Editing a nanobody against a Dictyostelium histidine kinase

The target was the response regulatory domain of hybrid signal transduction histidine kinase B from Dictyostelium discoideum. The site was a mostly helical surface, with nonpolar side chains lying among glutamates and lysines.

Target sequence: KILLVEDNFVNVKIFSKLLKDSGYIFDVAHNGVEAVECVKKGAYDLILMDCQMPEMDGFEATTAIRELEKSNLIESPPSKKHSHVVIVALTANSGYKDKQKCLSVGMNDFLQKPIKTSDILIQMIKKH

Starting nanobody: QVQLVEYGGGSVQAGGYLRLSCVASGSISNALFVGWYRQAPGKERELVASINILGKIDYADSVKGRFTISRDNAKNTVYLQMNSLKPEDTAVYYCAALVKRERFKAYWGQGTQVTVSS

In silico complex, binder last:
């Protein structure tokens, strides 16, 4: 199960169609606070986390999610153990400092936006 | 550092009510969420009720309509009003908060016993 975290409604529609057409089960969160609520309530195998969001950006959301995992503030999972969810950053930036920031807050990988083809997204999901 | 202390636990007969308070030693107005968890003997800790920073409230299905969570930021206090108590509600109740300092940090209270007799 995938959680898509994206505040831009056009991107949500694009990514949702790609995920749906590829047969993935997913939920959508529109900001970092919603993402944390989703993780608190449910188990996910992968999070696609937009880095640049108002209110609570993807880096802050990631640090909150890692603290939730560490502190057992997550509700009991329904059928599967999820002690450390895979978080893939969605970022417009590809510099060394940007990549290091993603890793330092606990993200596992990153994708540069705009995502030109579904193959790039699908390969990232399969990698994880 | 934030310390959370629970008050208001005790013994009550089924159908009764209790009000729990969680008093924080520091501000929790910037908490991403605050809430109540409970743990019955031999069971895992479960979320009972929470309030997030945007004011969204969530309840476990087992307590909906009977429990009400609220908070008073000026007093750094979170409340849990428990009505129509059942023996199944017997547990140690814990206050918890996820608070941003430099980074997010979780804080747990020591817990307060609630016992509901048949």
């Amino acid at each position: 199960k995938i959680l898509l975290v994206e505040d831009n409604f056009v991107n949500v529609k694009i990514f949702s169609k790609l995920l749906k057409d590829s047969g993935y089960i997913f939920d959508v969160a529109h900001n970092g606070v919603e993402a944390v609520e989703c993780v608190k309530k449910g188990a996910y195998d992968l999070i696609l986390m937009d880095c640049q969001m108002p209110e609570m950006d993807g880096f802050e959301a990631t640090t909150a999610i890692r603290e939730l995992e560490k502190s057992n503030l997550i509700e009991s999972p329904p059928s599967k153990k999820h002690s450390h969810v895979v978080i893939v950053a969605l970022t417009a930036n590809s510099g060394y400092k940007d990549k290091q920031k993603c890793l330092s807050v606990g993200m596992n990988d990153f994708l540069q936006k705009p995502i030109k083809t579904s193959d790039i997204l699908i390969q990232m999901i399969k990698k994880h | 550092q934030v310390q959370l202390v629970e008050y208001g636990g005790g013994s009550v007969q089924a159908g009764g009510y209790l009000r729990l308070s969680c008093v924080a030693s520091g501000s929790i107005s910037n908490a991403l969420f605050v809430g109540w968890y409970r743990q019955a003997p031999g069971k895992e800790r479960e979320l009972v009720a929470s309030i997030n920073i945007l004011g969204k409230i969530d309840y476990a299905d087992s307590v909906k309509g009977r429990f009400t969570i609220s908070r008073d930021n000026a007093k750094n206090t979170v409340y849990l009003q428990m009505n129509s108590l059942k023996p199944e509600d017997t547990a140690v109740y814990y206050c918890a908060a996820l608070v941003k300092r430099e980074r997010f940090k979780a804080y747990w209270g020591q817990g307060t016993q609630v016992t509901v007799s048949s």

Residues are numbered sequentially along each chain, not by an antibody scheme. All structures and binding effects here were computed, not measured in a laboratory. Each mutant was made from the running best, initially the starting nanobody, and compared with it.

The first mutant carried L32->F and K105->R, and what the pair did, basically, was reduce predicted binding. The binder's L32, in CDR1, had rested against the target's V33, V36 and M56, while its K105, in CDR3, sat near the like-charged target K70. Phenylalanine added bulk and arginine kept the positive charge. The mutant could not be placed reliably, leaving the cause open.

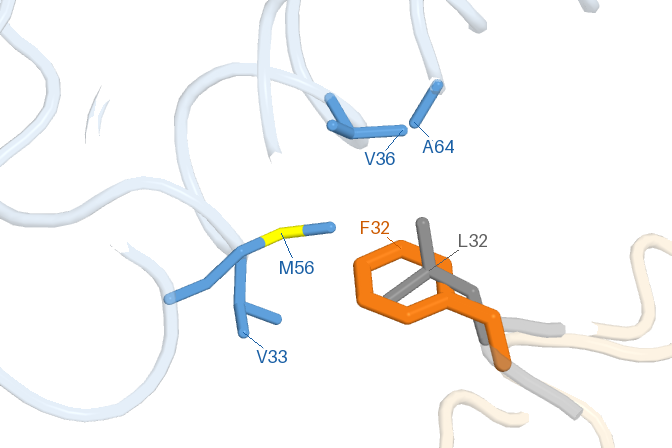
L32->F beside target V33, V36, M56 and A64, with the old side chain gray, the new one orange and target residues blue. Throughout, dashed lines are the polar contacts of just the one model drawn; the description keeps to bonds found in a majority of the models.

In terms of predicted binding, F33->S was a large step backward. This CDR1 phenylalanine had lain against the target's K40, L68 and L73, and with serine there was no dependable model of the complex. A small polar group probably could not replace a ring against leucines and a lysine's hydrocarbon stem.

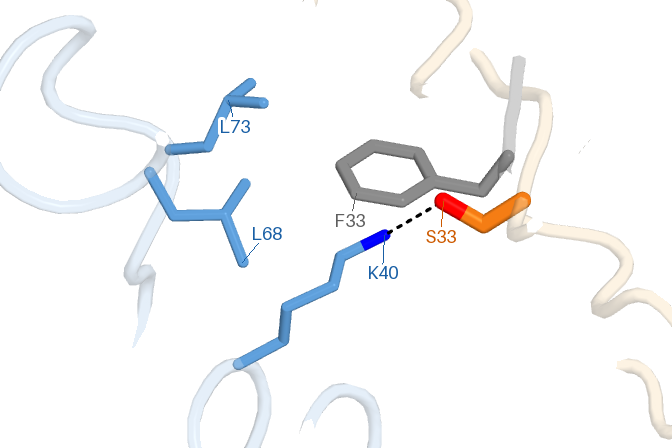
F33->S with target K40, L68 and L73.

Combining F33->Y with F104->N strongly destabilized the modelled complex. The binder's F104, in CDR3, had covered the target's M56, E60 and A64. Asparagine removed that ring, while tyrosine added a hydroxyl to the ring at 33. The binding geometry became uncertain, and either edit could have been responsible.

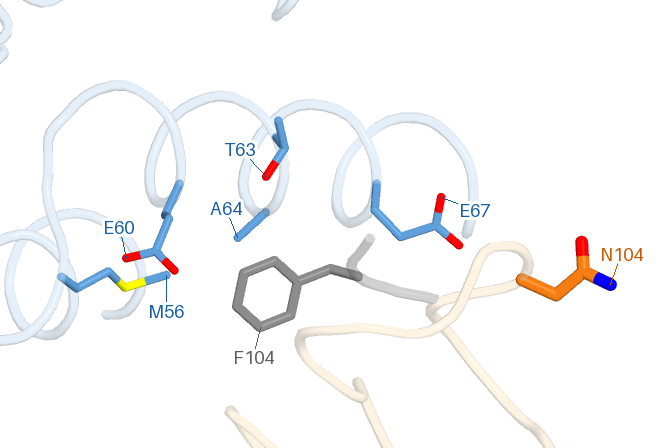
F104->N laid onto the earlier design's pose, with target M56, E60, T63, A64 and E67.

What L98->V and F104->W did together was boost predicted binding, making this mutant the running best. Tryptophan kept the contacts with target M56, E60 and A64 and added a hydrogen bond to E60, something phenylalanine's side chain cannot do. In the same loop, L98 had leaned on target E67, L68 and L73, whereas valine only grazed the two leucines. The binder's F33 traded target L73 for V36, its L32 lost target V33, and its L47 lost target E75. The new hydrogen bond was a plausible source of the gain, though neither edit was tried alone.

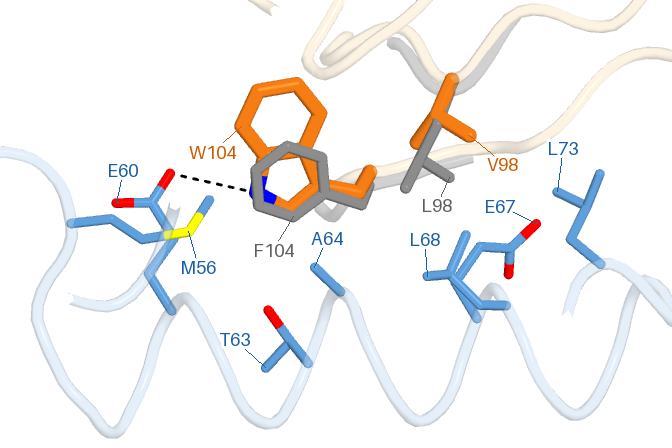
F104->W and L98->V with target M56, E60, T63, A64, E67, L68 and L73.

A106->Y was a large step backward in predicted binding. This CDR3 alanine had sat against the target's E67 and hydrogen-bonded to it through its backbone. Such a close approach may have left no room for tyrosine, although the mutant's placement was too uncertain to show a clash.

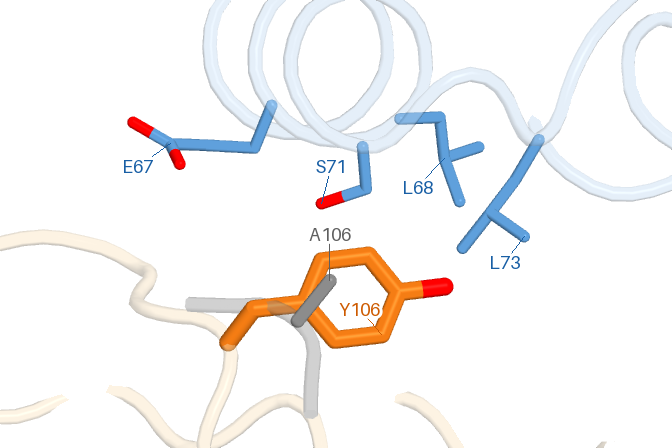
A106->Y with target E67, L68, S71 and L73.

The computed outcome of F33->G with L54->F was a much less stable complex, with no well-defined arrangement. Glycine removed the binder side chain that now met target V36, K40 and L68, while phenylalanine enlarged a CDR2 residue touching target V33. Given the serine result, losing the ring at 33 could have been enough.

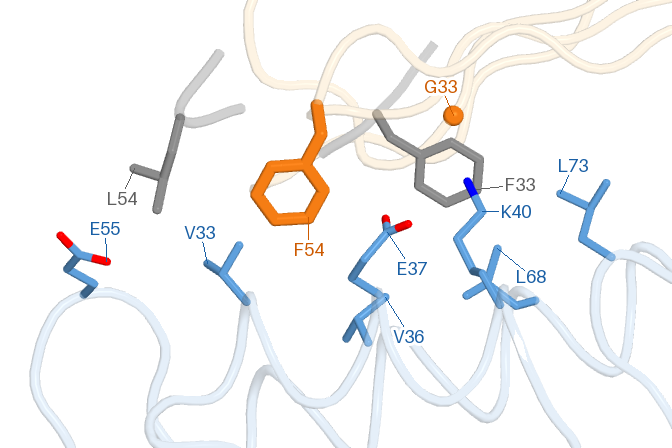
F33->G and L54->F with target V33, V36, E37, K40, E55, L68 and L73.

What D58->E and W104->N did was sharply reduce predicted binding. The binder's D58, in CDR2, had formed a salt bridge with target K41, and glutamate kept the charge on a longer arm. Asparagine gave up tryptophan's broad cover of target M56, E60 and A64. As with the earlier asparagine at 104, no reliable complex emerged, but again a second edit clouded the cause.

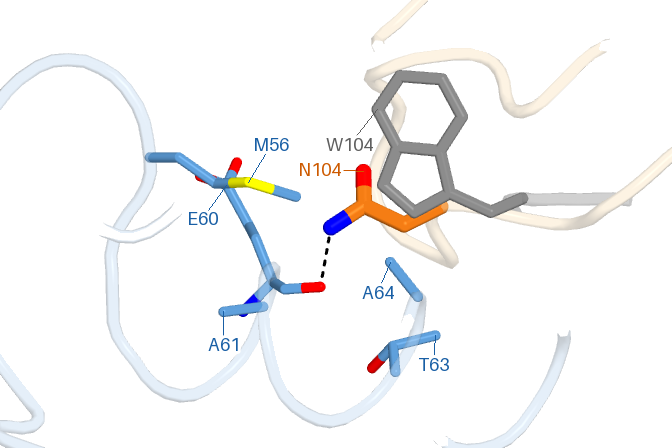
W104->N with target M56, E60, A61, T63 and A64.

For predicted binding, F33->A fell far behind the running best and left the nanobody's position unresolved. Alanine is nonpolar, so serine's polarity was unlikely to be the whole problem earlier. A methyl group was probably too small to span target V36, K40 and L68.

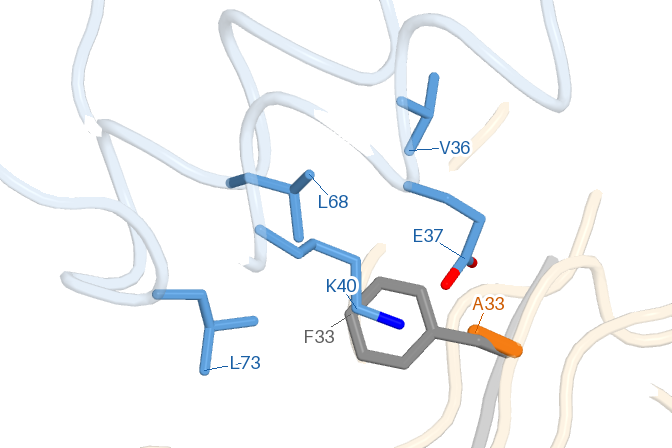
F33->A with target V36, E37, K40, L68 and L73.

Pairing F33->W with W104->H greatly destabilized the predicted complex. Both binder positions stayed aromatic, but the ring facing target V36, K40 and L68 grew, and the one over target M56, E60 and A64 shrank and became more polar. No trustworthy structure showed which mattered, but aromatic character alone was apparently not enough.

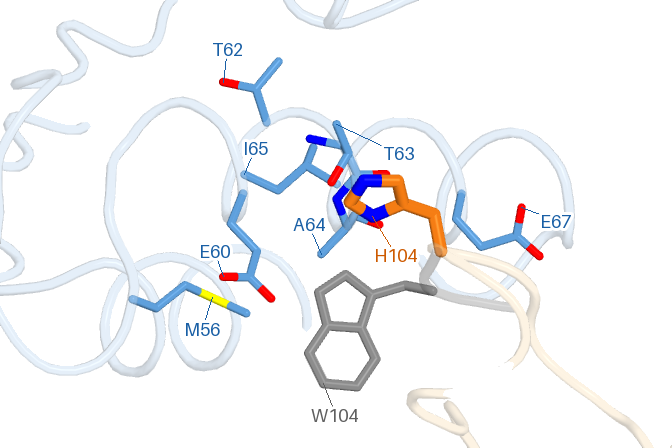
W104->H laid onto the earlier design's pose, with target M56, E60, T62, T63, A64, I65 and E67.

What V98->N did, basically, was cut predicted binding severely. Valine had only brushed the target's L68 and L73, yet without it the model found no convincing fit. Asparagine may have put an amide in greasy surroundings without hydrogen-bond partners, or disturbed the base of CDR3. A light contact did not make this position free to change.

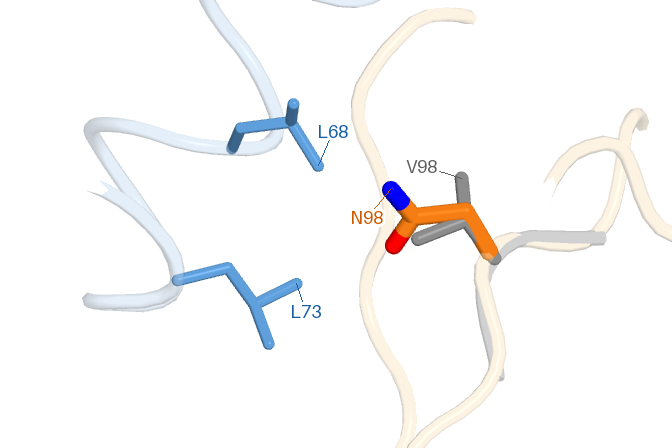
V98->N laid onto the earlier design's pose, with target L68 and L73.

In modelled binding, S50->R with N52->Q was a large step backward. In CDR2, the binder's S50 had hydrogen-bonded to target K40, and its N52 to target E37. Arginine brought a long, positive side chain toward a lysine, and glutamine lengthened the amide's reach. Either might have upset these bonds, but the mutant's geometry was too doubtful to tell.

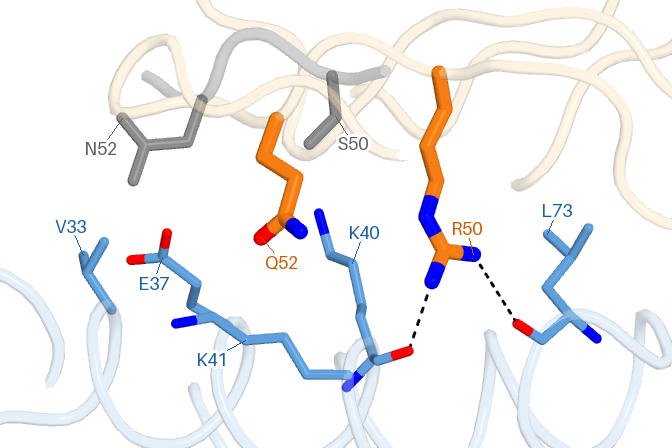
S50->R and N52->Q with target V33, E37, K40, K41 and L73.

D58->Y strongly destabilized the computed complex. Tyrosine still touched the target's K41 but could not form the salt bridge. Elsewhere, the binder's N52 lost its hydrogen bond to target E37, and its F33 lost target V36. Those losses suggested that the bulky ring had shifted its neighbors, so the missing charge need not have been the cause.

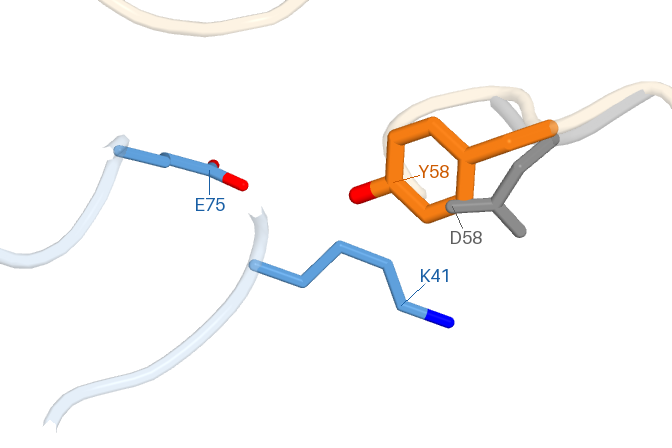
D58->Y with target K41 and E75.

What S50->T and L54->N did was raise predicted binding, and both were carried forward in a new running best. Threonine preserved the hydrogen bond to target K40 while adding a methyl group. Asparagine exchanged leucine's contact with target V33 for a hydrogen bond to target E55. Both changes made chemical sense, and the credit could not be divided.

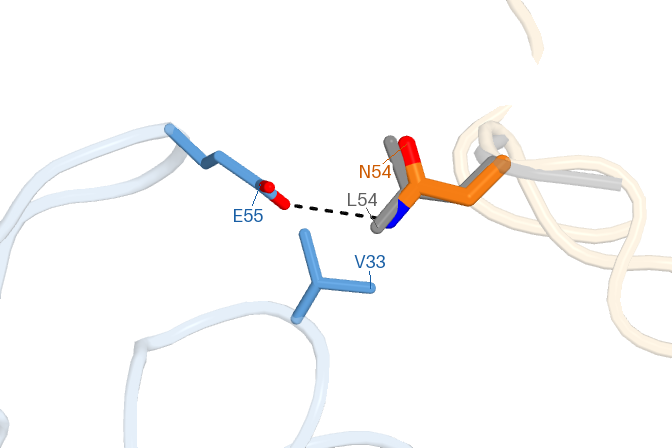
L54->N with target V33 and E55.

In terms of predicted binding, D58->L was an improvement, and it became the running best. Aspartate had paired with target K41, but in the preceding design it also lay near the negative target E37. Leucine gave up the salt bridge, removed that like-charge pairing and nestled against both target K40 and K41. Their hydrocarbon stems seemed to suit a medium-sized aliphatic group better than either aspartate or the larger tyrosine.

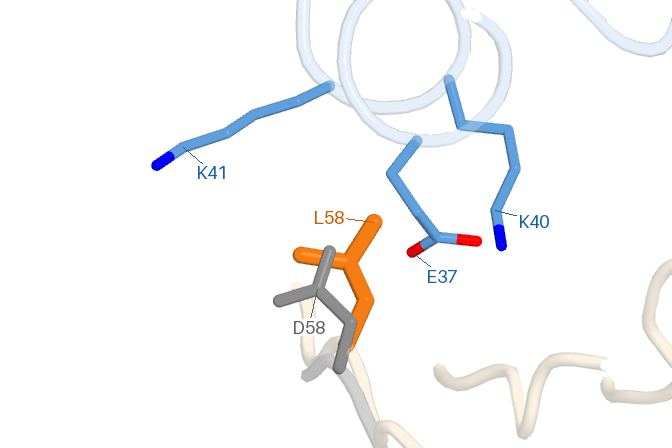
D58->L with target E37, K40 and K41.

The predicted outcome of F33->Y, this time alone, was a greatly destabilized complex with no settled orientation. The only addition was a hydroxyl on the ring facing target V36, K40 and L68. Together with the smaller replacements, this suggested a snug, nonpolar space closely matched to phenylalanine.

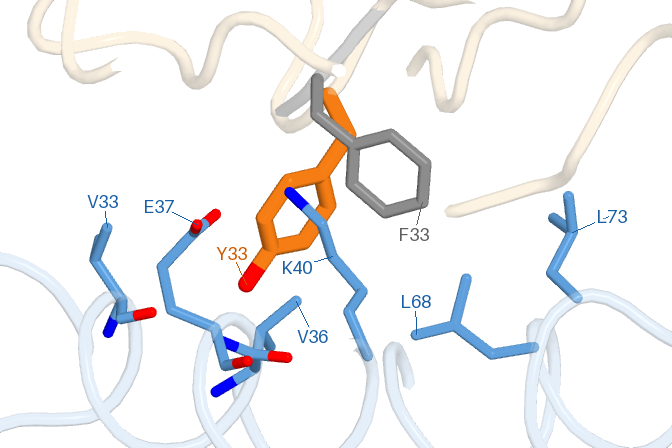
F33->Y laid onto the earlier design's pose, with target V33, V36, E37, K40, L68 and L73.

What L32->A and T50->N did was lower predicted binding steeply. Alanine cut back the binder side chain touching target V36 and M56. Asparagine replaced a threonine that both hydrogen-bonded to target K40 and lay against it. Either fit could have suffered, and the model offered no firm arrangement to distinguish them.

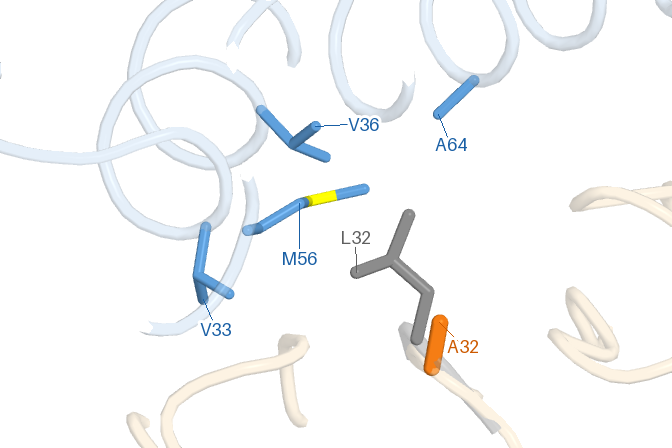
L32->A laid onto the earlier design's pose, with target V33, V36, M56 and A64.

For predicted binding, L32->I with R103->P was a large step backward. Isoleucine kept target V36 and M56 and added V33. In CDR3, arginine had made no steady contact, and proline just skimmed target T63. The binder's W104 now touched T63 too, and its hydrogen bond moved from the side chain of target E60 to the backbone. The binder's T50 lost its snug fit against target K40, while its K105 moved away from target K70. Proline may have reshaped the loop, but these mixed changes did not clearly explain so large a drop.

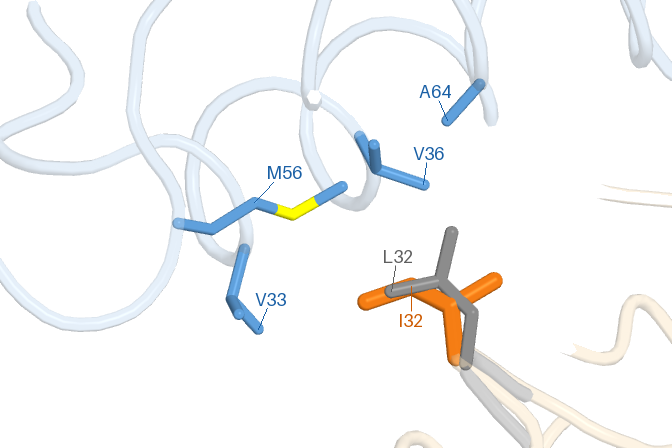
L32->I with target V33, V36, M56 and A64.

The best design overall was the one completed by D58->L, which also carried S50->T, L54->N, L98->V and F104->W. Its predicted binding was far better than the starting nanobody's, and its interface was modelled with confidence.

Final nanobody: QVQLVEYGGGSVQAGGYLRLSCVASGSISNALFVGWYRQAPGKERELVATININGKILYADSVKGRFTISRDNAKNTVYLQMNSLKPEDTAVYYCAAVVKRERWKAYWGQGTQVTVSS

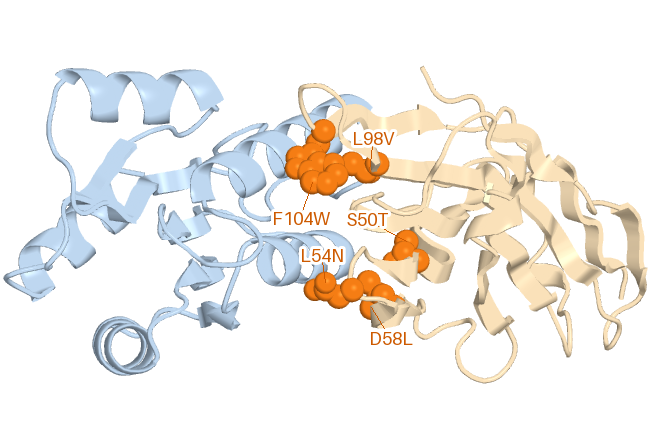
The whole final complex, with the target pale blue, the binder pale orange and side chains that differ from the start as orange spheres.

The predictions favored a binder with closely fitted nonpolar side chains: phenylalanine at 33 against target V36, K40 and L68, leucine at 58 along target K40 and K41, and valine at 98 beside target L68. They also favored tryptophan at 104, covering target M56 and A64 and hydrogen-bonding to E60, and short polar residues in CDR2, with T50, N52 and N54 meeting target K40, E37 and E55 respectively. The evidence for 50, 52, 54 and 104, and for valine over leucine at 98, came only from paired edits.

Around that core, the best model kept the binder's L32 against target V36 and M56, its small A106 against target E67, and its K100 in a salt bridge with target E60. Framework residues Y37 and W108 held the target's backbone at L73 and S71, though these and K100 were never edited. The clearest things to avoid, by these predictions, were shrinking F33 or giving it a hydroxyl, putting a polar amide at 98, and placing a bulky ring at 58 or 106.